# Point mutations in a minibinder against a CdiI immunity protein

The target was a CdiI immunity protein domain-containing protein from Burkholderiales: MQVFPDYISKLNYYLHVMSDDGLDDFYINDLGCRAKLFDAMKADFDRFGAESQQRTLDAIEFILSSGDIEKYWRAVVPHEVPLDEVEDKPDYLRSLYEKLAGRAPSPRNFGSDVEIVYGRHSIDARR

The starting design was a 64-residue minibinder: SEEEVVAELLDLAQDLAEVHGFTEAQFQALFNKMVRRYRNHEELRDRKDEKKIEKHGPTAKRPR

The predicted pose of the binder on its target:
């Protein structure tokens, strides 16, 4: 099974286009700020095609089930954007999943046959 | 390395530009902003921390 963490990265448009002044007042652990970010991410997710939506959700579930969330965290929150560290990373991802899918994520064993795919071979999100 | 990070940012900017229907000029502005933020990350972070102190430091010295 292939997992594409970069589909999560594509949801961060709101952070990438925010002005520097806006970022100075944005605190990712503040409930109001996170709600605005998650609303924007949901709007972007809804623009994805069905294949891309499924890949996004699979990536979140994989990271939650991996036991090594830090290994994949750079795909979840953009490292070049000056943000506070997320205080509860599993809760961030569970809450994001529930926002996007309208249901709680299902922890599952992805097995040993998982291939993690990164880079410019990322698939067009609109498919 | 910086080259690898810049290549990753280019790929991401291309994907976002496609999703959001950007013109070439809008794509270039997004990519340039991403690269600038990467290169100046510590300075931008310091500015953010400094503004946080200014808003809460002089009049309200409370930990969060």
């Amino acid at each position: 099974m292939q997992v594409f963490p970069d589909y999560i990265s594509k949801l961060n448009y709101y952070l990438h286009v925010m002005s520097d002044d806006g970022l100075d007042d944005f605190y990712i652990n503040d409930l109001g700020c996170r709600a605005k970010l998650f609303d924007a991410m949901k709007a972007d997710f809804d623009r994805f095609g069905a294949e891309s939506q499924q890949r996004t959700l699979d990536a979140i579930e994989f990271i939650l089930s991996s036991g090594d969330i830090e290994k994949y965290w750079r795909a979840v929150v953009p490292h070049e954007v000056p943000l506070d560290e997320v205080e509860d990373k599993p809760d961030y991802l569970r809450s994001l999943y529930e926002k996007l899918a309208g249901r709680a994520p299902s922890p599952r064993n992805f097995g040993s046959d998982v291939e993690i795919v990164y880079g410019r071979h990322s698939i067009d999100a609109r498919r | 390395s910086e080259e690898e990070v810049v290549a990753e940012l280019l790929d991401l900017a291309q994907d976002l530009a496609e999703v959001h229907g950007f013109t070439e000029a809008q794509f270039q502005a997004l990519f340039n902003k991403m690269v600038r933020r990467y290169r100046n990350h510590e300075e931008l972070r310091d500015r953010k921390d400094e503004k946080k102190i200014e808003k809460h430091g002089p009049t309200a010295k409370r930990p969060r």

The binder's first helix lay against target K10, Y13 and H16. Its second ran from target H16 past the acidic D20, D24 and D25, the ring of Y27, and the loop spanning H79 to D84. All structures and effects on binding described here were computed, and none was measured experimentally.

## Round 1: E18K

E18K reversed a charge in the first helix, where glutamate formed a salt bridge with target R126. Predicted affinity held steady, and E18 was kept. The lysine only grazed target D124 and R126, suggesting that the bridge contributed little.

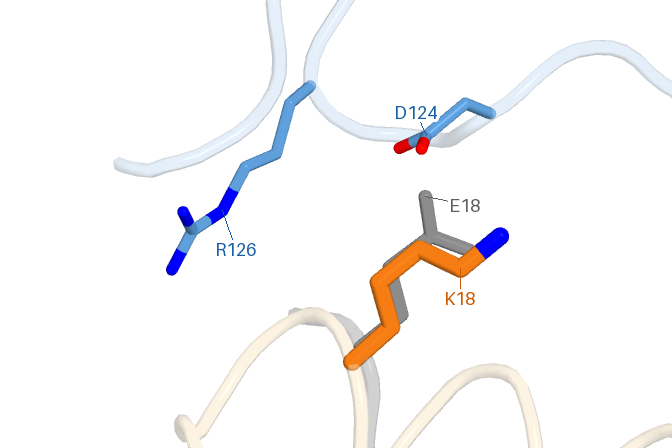
E18K near target D124 and R126, with the old side chain in gray, the new one in orange and target residues in blue. Each close-up shows one of several predicted models, with close polar atoms joined by dashes; the description keeps to bonds found in a majority of the models.

## Round 2: K55R

In the second helix, K55R replaced a lysine paired with target D25. Predicted affinity was essentially unchanged, so K55 stayed. Arginine found no lasting partner, which implied that this ion pair was also dispensable.

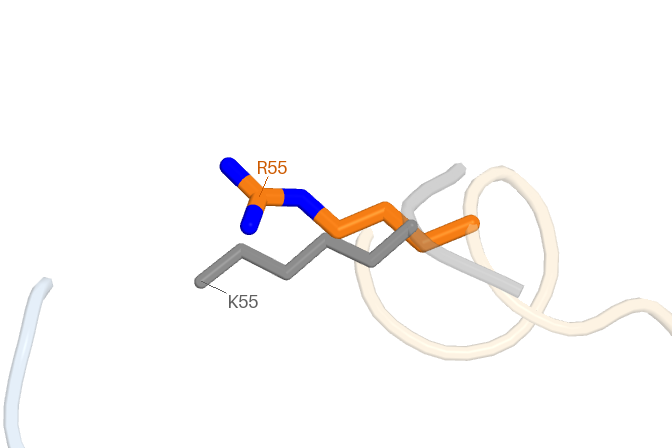
K55R, with the old binder overlaid on the new pose and no target residue close enough to draw.

## Round 3: D11E

D11E lengthened a first-helix acid resting against target R120. The mutation left predicted affinity level and was set aside. Glutamate kept the contact, while binder Q14 and E18 gained polar bonds to the same arginine, to no evident benefit.

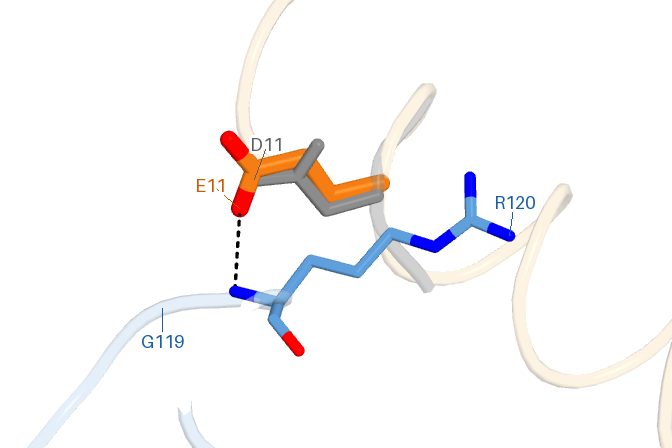
D11E beside target G119 and R120.

## Round 4: Y38R

Y38R put arginine in place of a second-helix tyrosine that only brushed target E80. Predicted affinity fell, and Y38 was retained. The complex could not be modelled with confidence, so no contacts explained the loss.

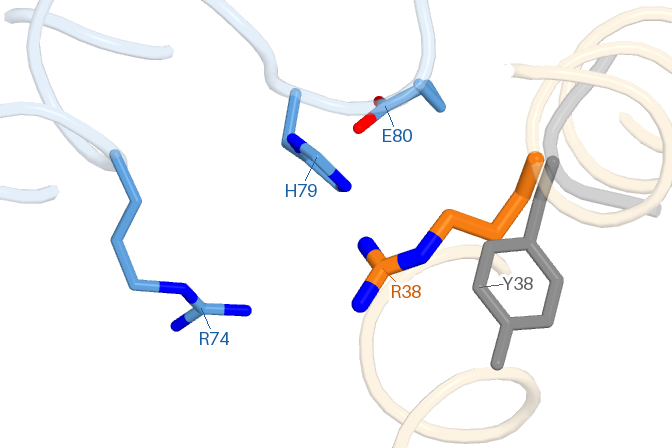
Y38R with target R74, H79 and E80.

## Round 5: R45M

R45M removed a second-helix arginine that hydrogen-bonded to the backbone of target L83 and paired with D84. Predicted affinity rose sharply, making this the best design so far. Methionine lay against target P82 and L83. A flexible nonpolar chain probably suited these hydrophobic residues better than a charged group, which is costly to strip of water.

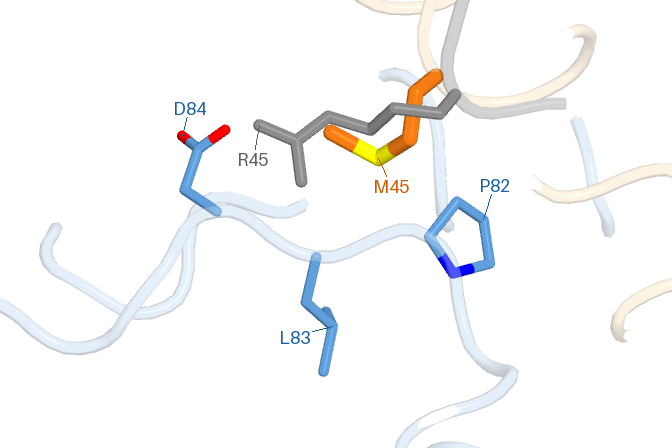
R45M beside target P82, L83 and D84.

## Round 6: D15E

With M45 in place, D15E extended a first-helix aspartate touching target K10. There was no appreciable shift in predicted affinity, and D15 remained. Glutamate added a salt bridge to target K10 and contact with I123, perhaps offset by a lost bridge between binder K51 and target D21.

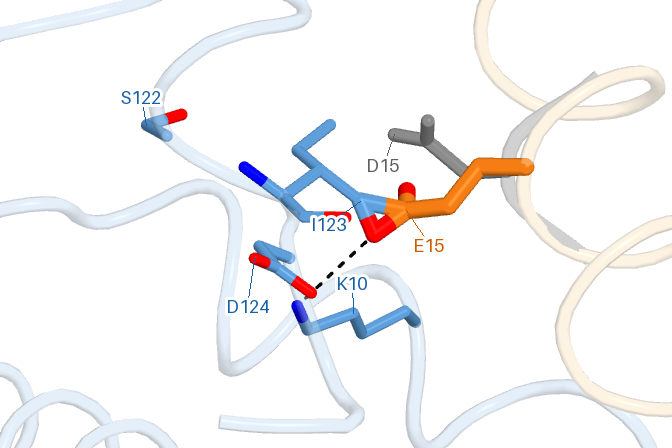
D15E among target K10, S122, I123 and D124.

## Round 7: H20Y

H20Y enlarged a first-helix residue that lay against target Y13 and hydrogen-bonded to target R47. A fall in predicted affinity followed, so histidine stayed. Tyrosine touched both residues but hydrogen-bonded to target D44 instead, while binder L12 and L16 lost contact with target S9 and K10, respectively. The larger ring may have shifted the helix.

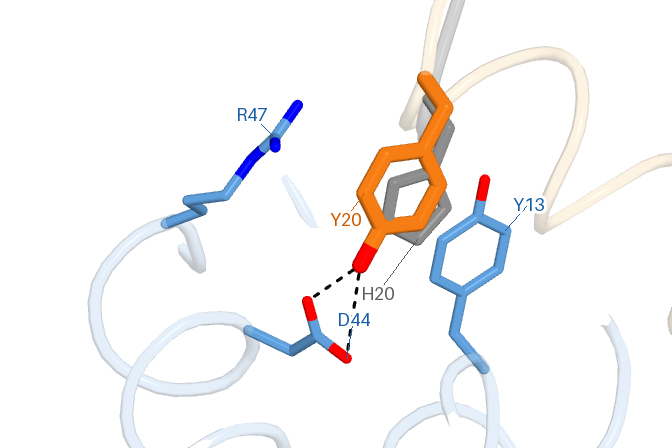
H20Y with target Y13, D44 and R47.

## Round 8: K52F

K52F replaced a second-helix lysine that contacted target Y27 and paired with D84. Predicted affinity rose, and F52 was carried forward with M45. Phenylalanine gave up the salt bridge but stayed against target Y27, which binder R62 and P63 now reached as well. Aromatic packing, together with the newly engaged tail, plausibly outweighed the lost ion pair.

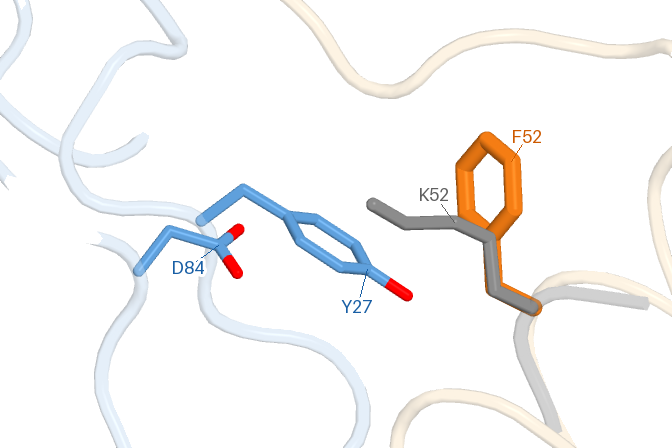
K52F beside target Y27 and D84.

## Round 9: P63H

In that tail, P63H replaced the proline touching target Y27 and D30. Predicted affinity scarcely moved, and proline was kept. Histidine met target E85 and E87 instead, suggesting that the tail had comparable alternative resting places.

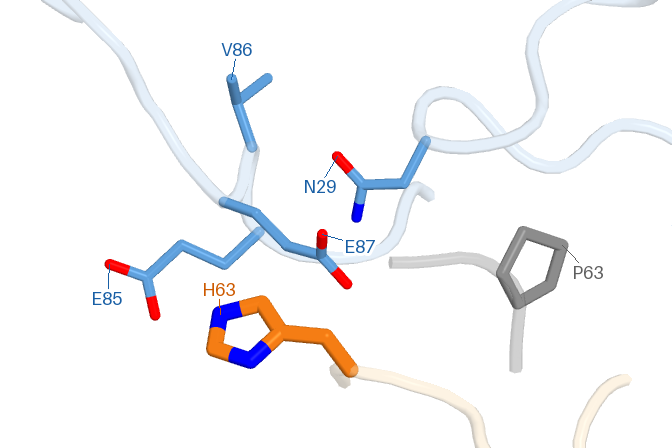
P63H near target N29, E85, V86 and E87, with the old binder overlaid on the new pose.

## Round 10: F22L

F22L altered the loop between the helices, where phenylalanine leaned on target Y13. With a rise in predicted affinity, L22 joined M45 and F52 in the best design so far. Leucine kept the contact, while binder D15 and R37 regained packing against target K10 and L23, respectively. The binder may have seated better, although the local contacts did not show why.

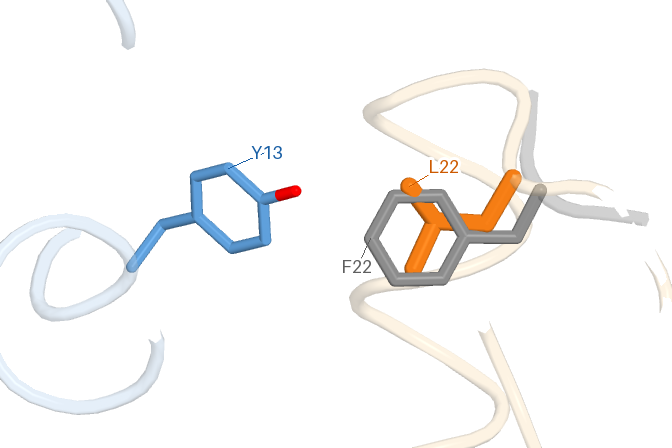
F22L next to target Y13.

## Round 11: Y38L

Y38L returned to the second-helix tyrosine, now at the fringe of target H79 and E80. Predicted affinity stayed about the same, and the mutation was not adopted. Leucine made firmer contact with target E80, apparently of little value.

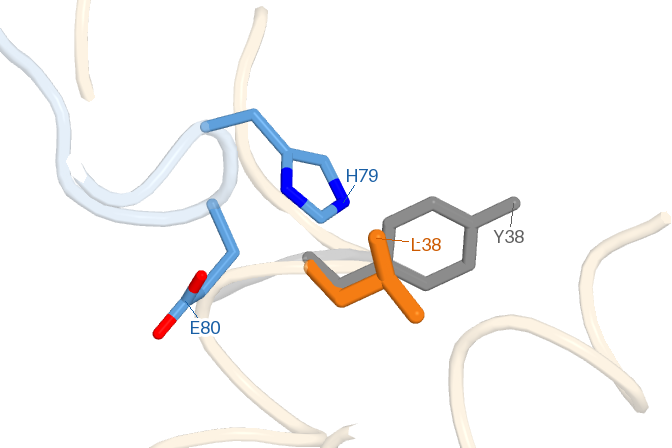
Y38L near target H79 and E80.

## Round 12: Y38E

Y38E placed an acid at the same position, where tyrosine skimmed target H79 and E80. Again predicted affinity was level, leaving Y38 in place. Glutamate lay against target E80 despite their like charges. Since leucine and glutamate were tolerated and arginine was not, simple charge pairing did not explain this position.

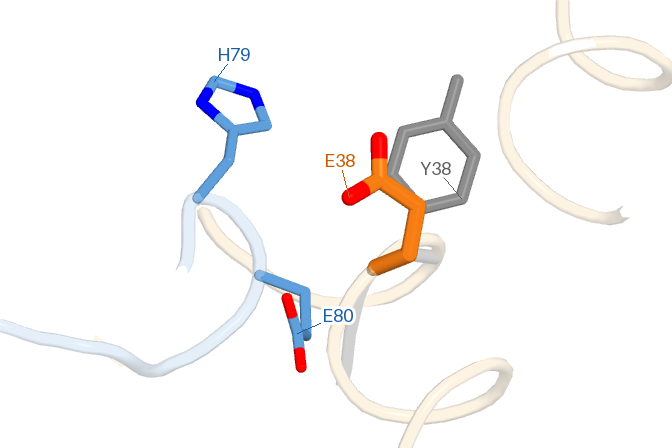
Y38E near target H79 and E80.

## Round 13: L22Y

L22Y put a ring back in the connecting loop, where leucine touched target Y13. The variant roughly matched the best design so far in predicted affinity, and leucine stayed. Tyrosine added a hydrogen bond to target Y13, but binder L30 and R37 lost packing contacts. That bond may explain why tyrosine kept pace with leucine when phenylalanine had not.

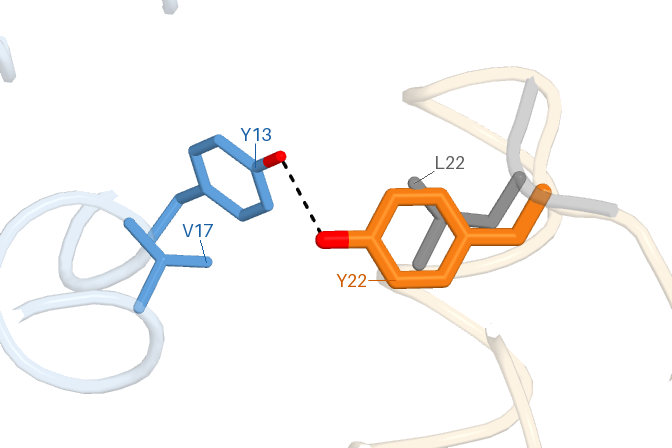
L22Y with target Y13 and V17.

## Round 14: K48N

K48N shortened a second-helix lysine that hydrogen-bonded to the target backbone at L23, F26 and P82 and touched D24 and Y27. Little changed in predicted affinity, and K48 was kept. Asparagine retained only the bond to target P82, so the full network appeared unnecessary.

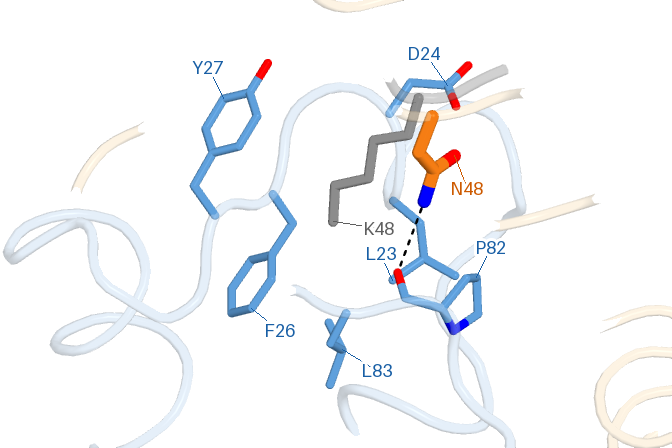
K48N among target L23, D24, F26, Y27, P82 and L83.

## Round 15: R64H

R64H changed the binder's terminal residue, which made glancing contact with target N29 and E87. Predicted affinity neither rose nor fell appreciably, so arginine remained. Histidine was just as loosely engaged, consistent with a peripheral position.

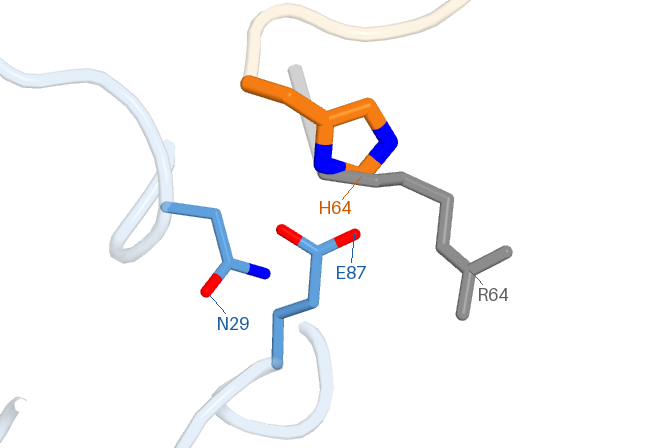
R64H near target N29 and E87.

## Round 16: R64K

R64K preserved the charge of the same arginine at the edge of target N29 and E87. It too left predicted affinity flat and was dropped. Lysine hardly reached either residue, again suggesting that this side chain mattered little.

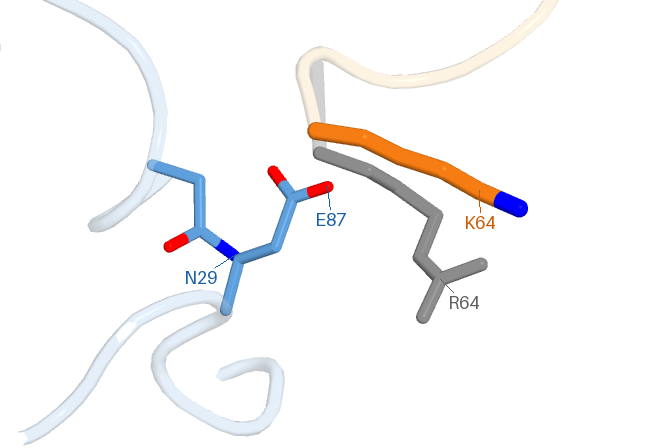
R64K near target N29 and E87.

## Round 17: L44K

L44K introduced a charge in the second helix, where leucine rested on target P82. Predicted affinity fell, and L44 was retained. Lysine still touched the proline and gained a salt bridge to target D20, but probably covered the nonpolar ring less well.

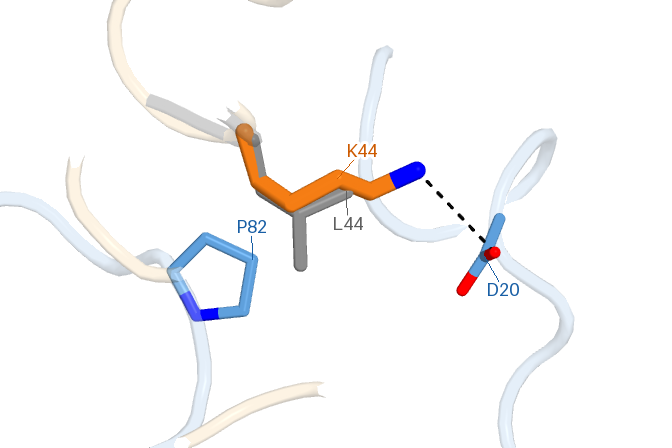
L44K with target D20 and P82.

## Round 18: K48E

K48E reversed the charge of the lysine bonded to the target backbone at L23, F26 and P82. The mutation lowered predicted affinity and was rejected. Glutamate held no stable contact, and binder L16, R37 and H41 also lost interactions. Unlike lysine or asparagine, a carboxylate cannot donate hydrogen bonds to backbone carbonyls, and nearby target D24 may have repelled it.

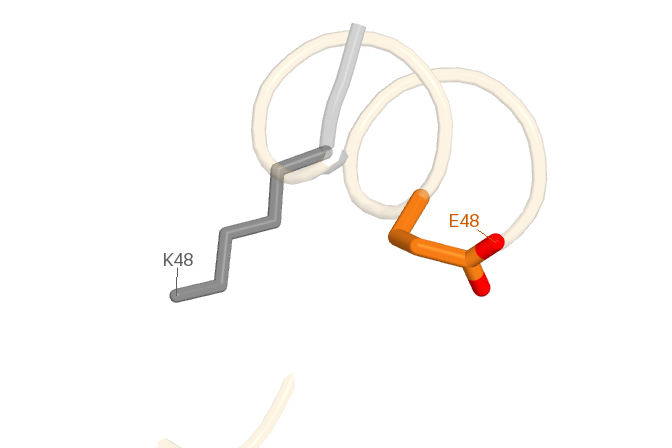
K48E, with the old binder overlaid on the new pose and no target residue close enough to draw.

## The design with F22L, R45M and K52F

The best design overall carried three mutations, with a confidently modelled interface and predicted affinity far above that of the start: SEEEVVAELLDLAQDLAEVHGLTEAQFQALFNKMVRRYRNHEELMDRKDEKFIEKHGPTAKRPR

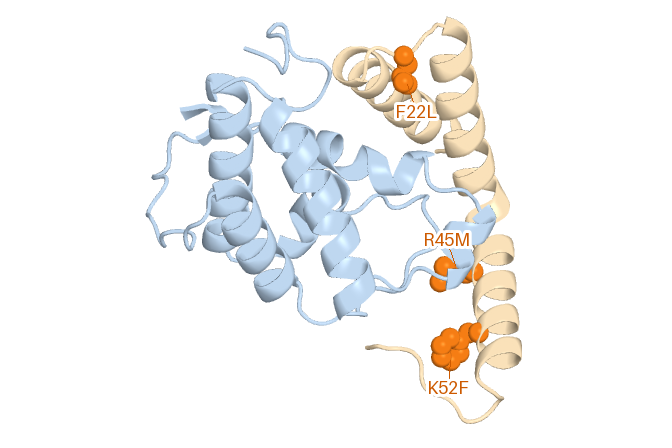
The whole final complex, with the target in pale blue, the binder in pale orange and the F22L, R45M and K52F side chains as orange spheres.

The predictions favored nonpolar side chains at three target patches: binder L44 and M45 over P82 and L83, binder F52 against Y27, and binder L22 against Y13, where tyrosine served about as well. They preferred histidine to tyrosine at binder position 20, and a hydrogen-bond donor, lysine or asparagine, at 48. Binder L12, L16, L30 and M34 around target H16, and binder R37 and H41 along the target backbone, also supported the modelled interface but were never varied.

The predictions disfavored lysine at binder positions 44 and 52, arginine at 38 and 45, phenylalanine at 22 and glutamate at 48. Adjusting peripheral salt bridges or the last two residues made little difference. Although the site was rich in acids, the largest predicted gain came from covering its hydrophobic surface.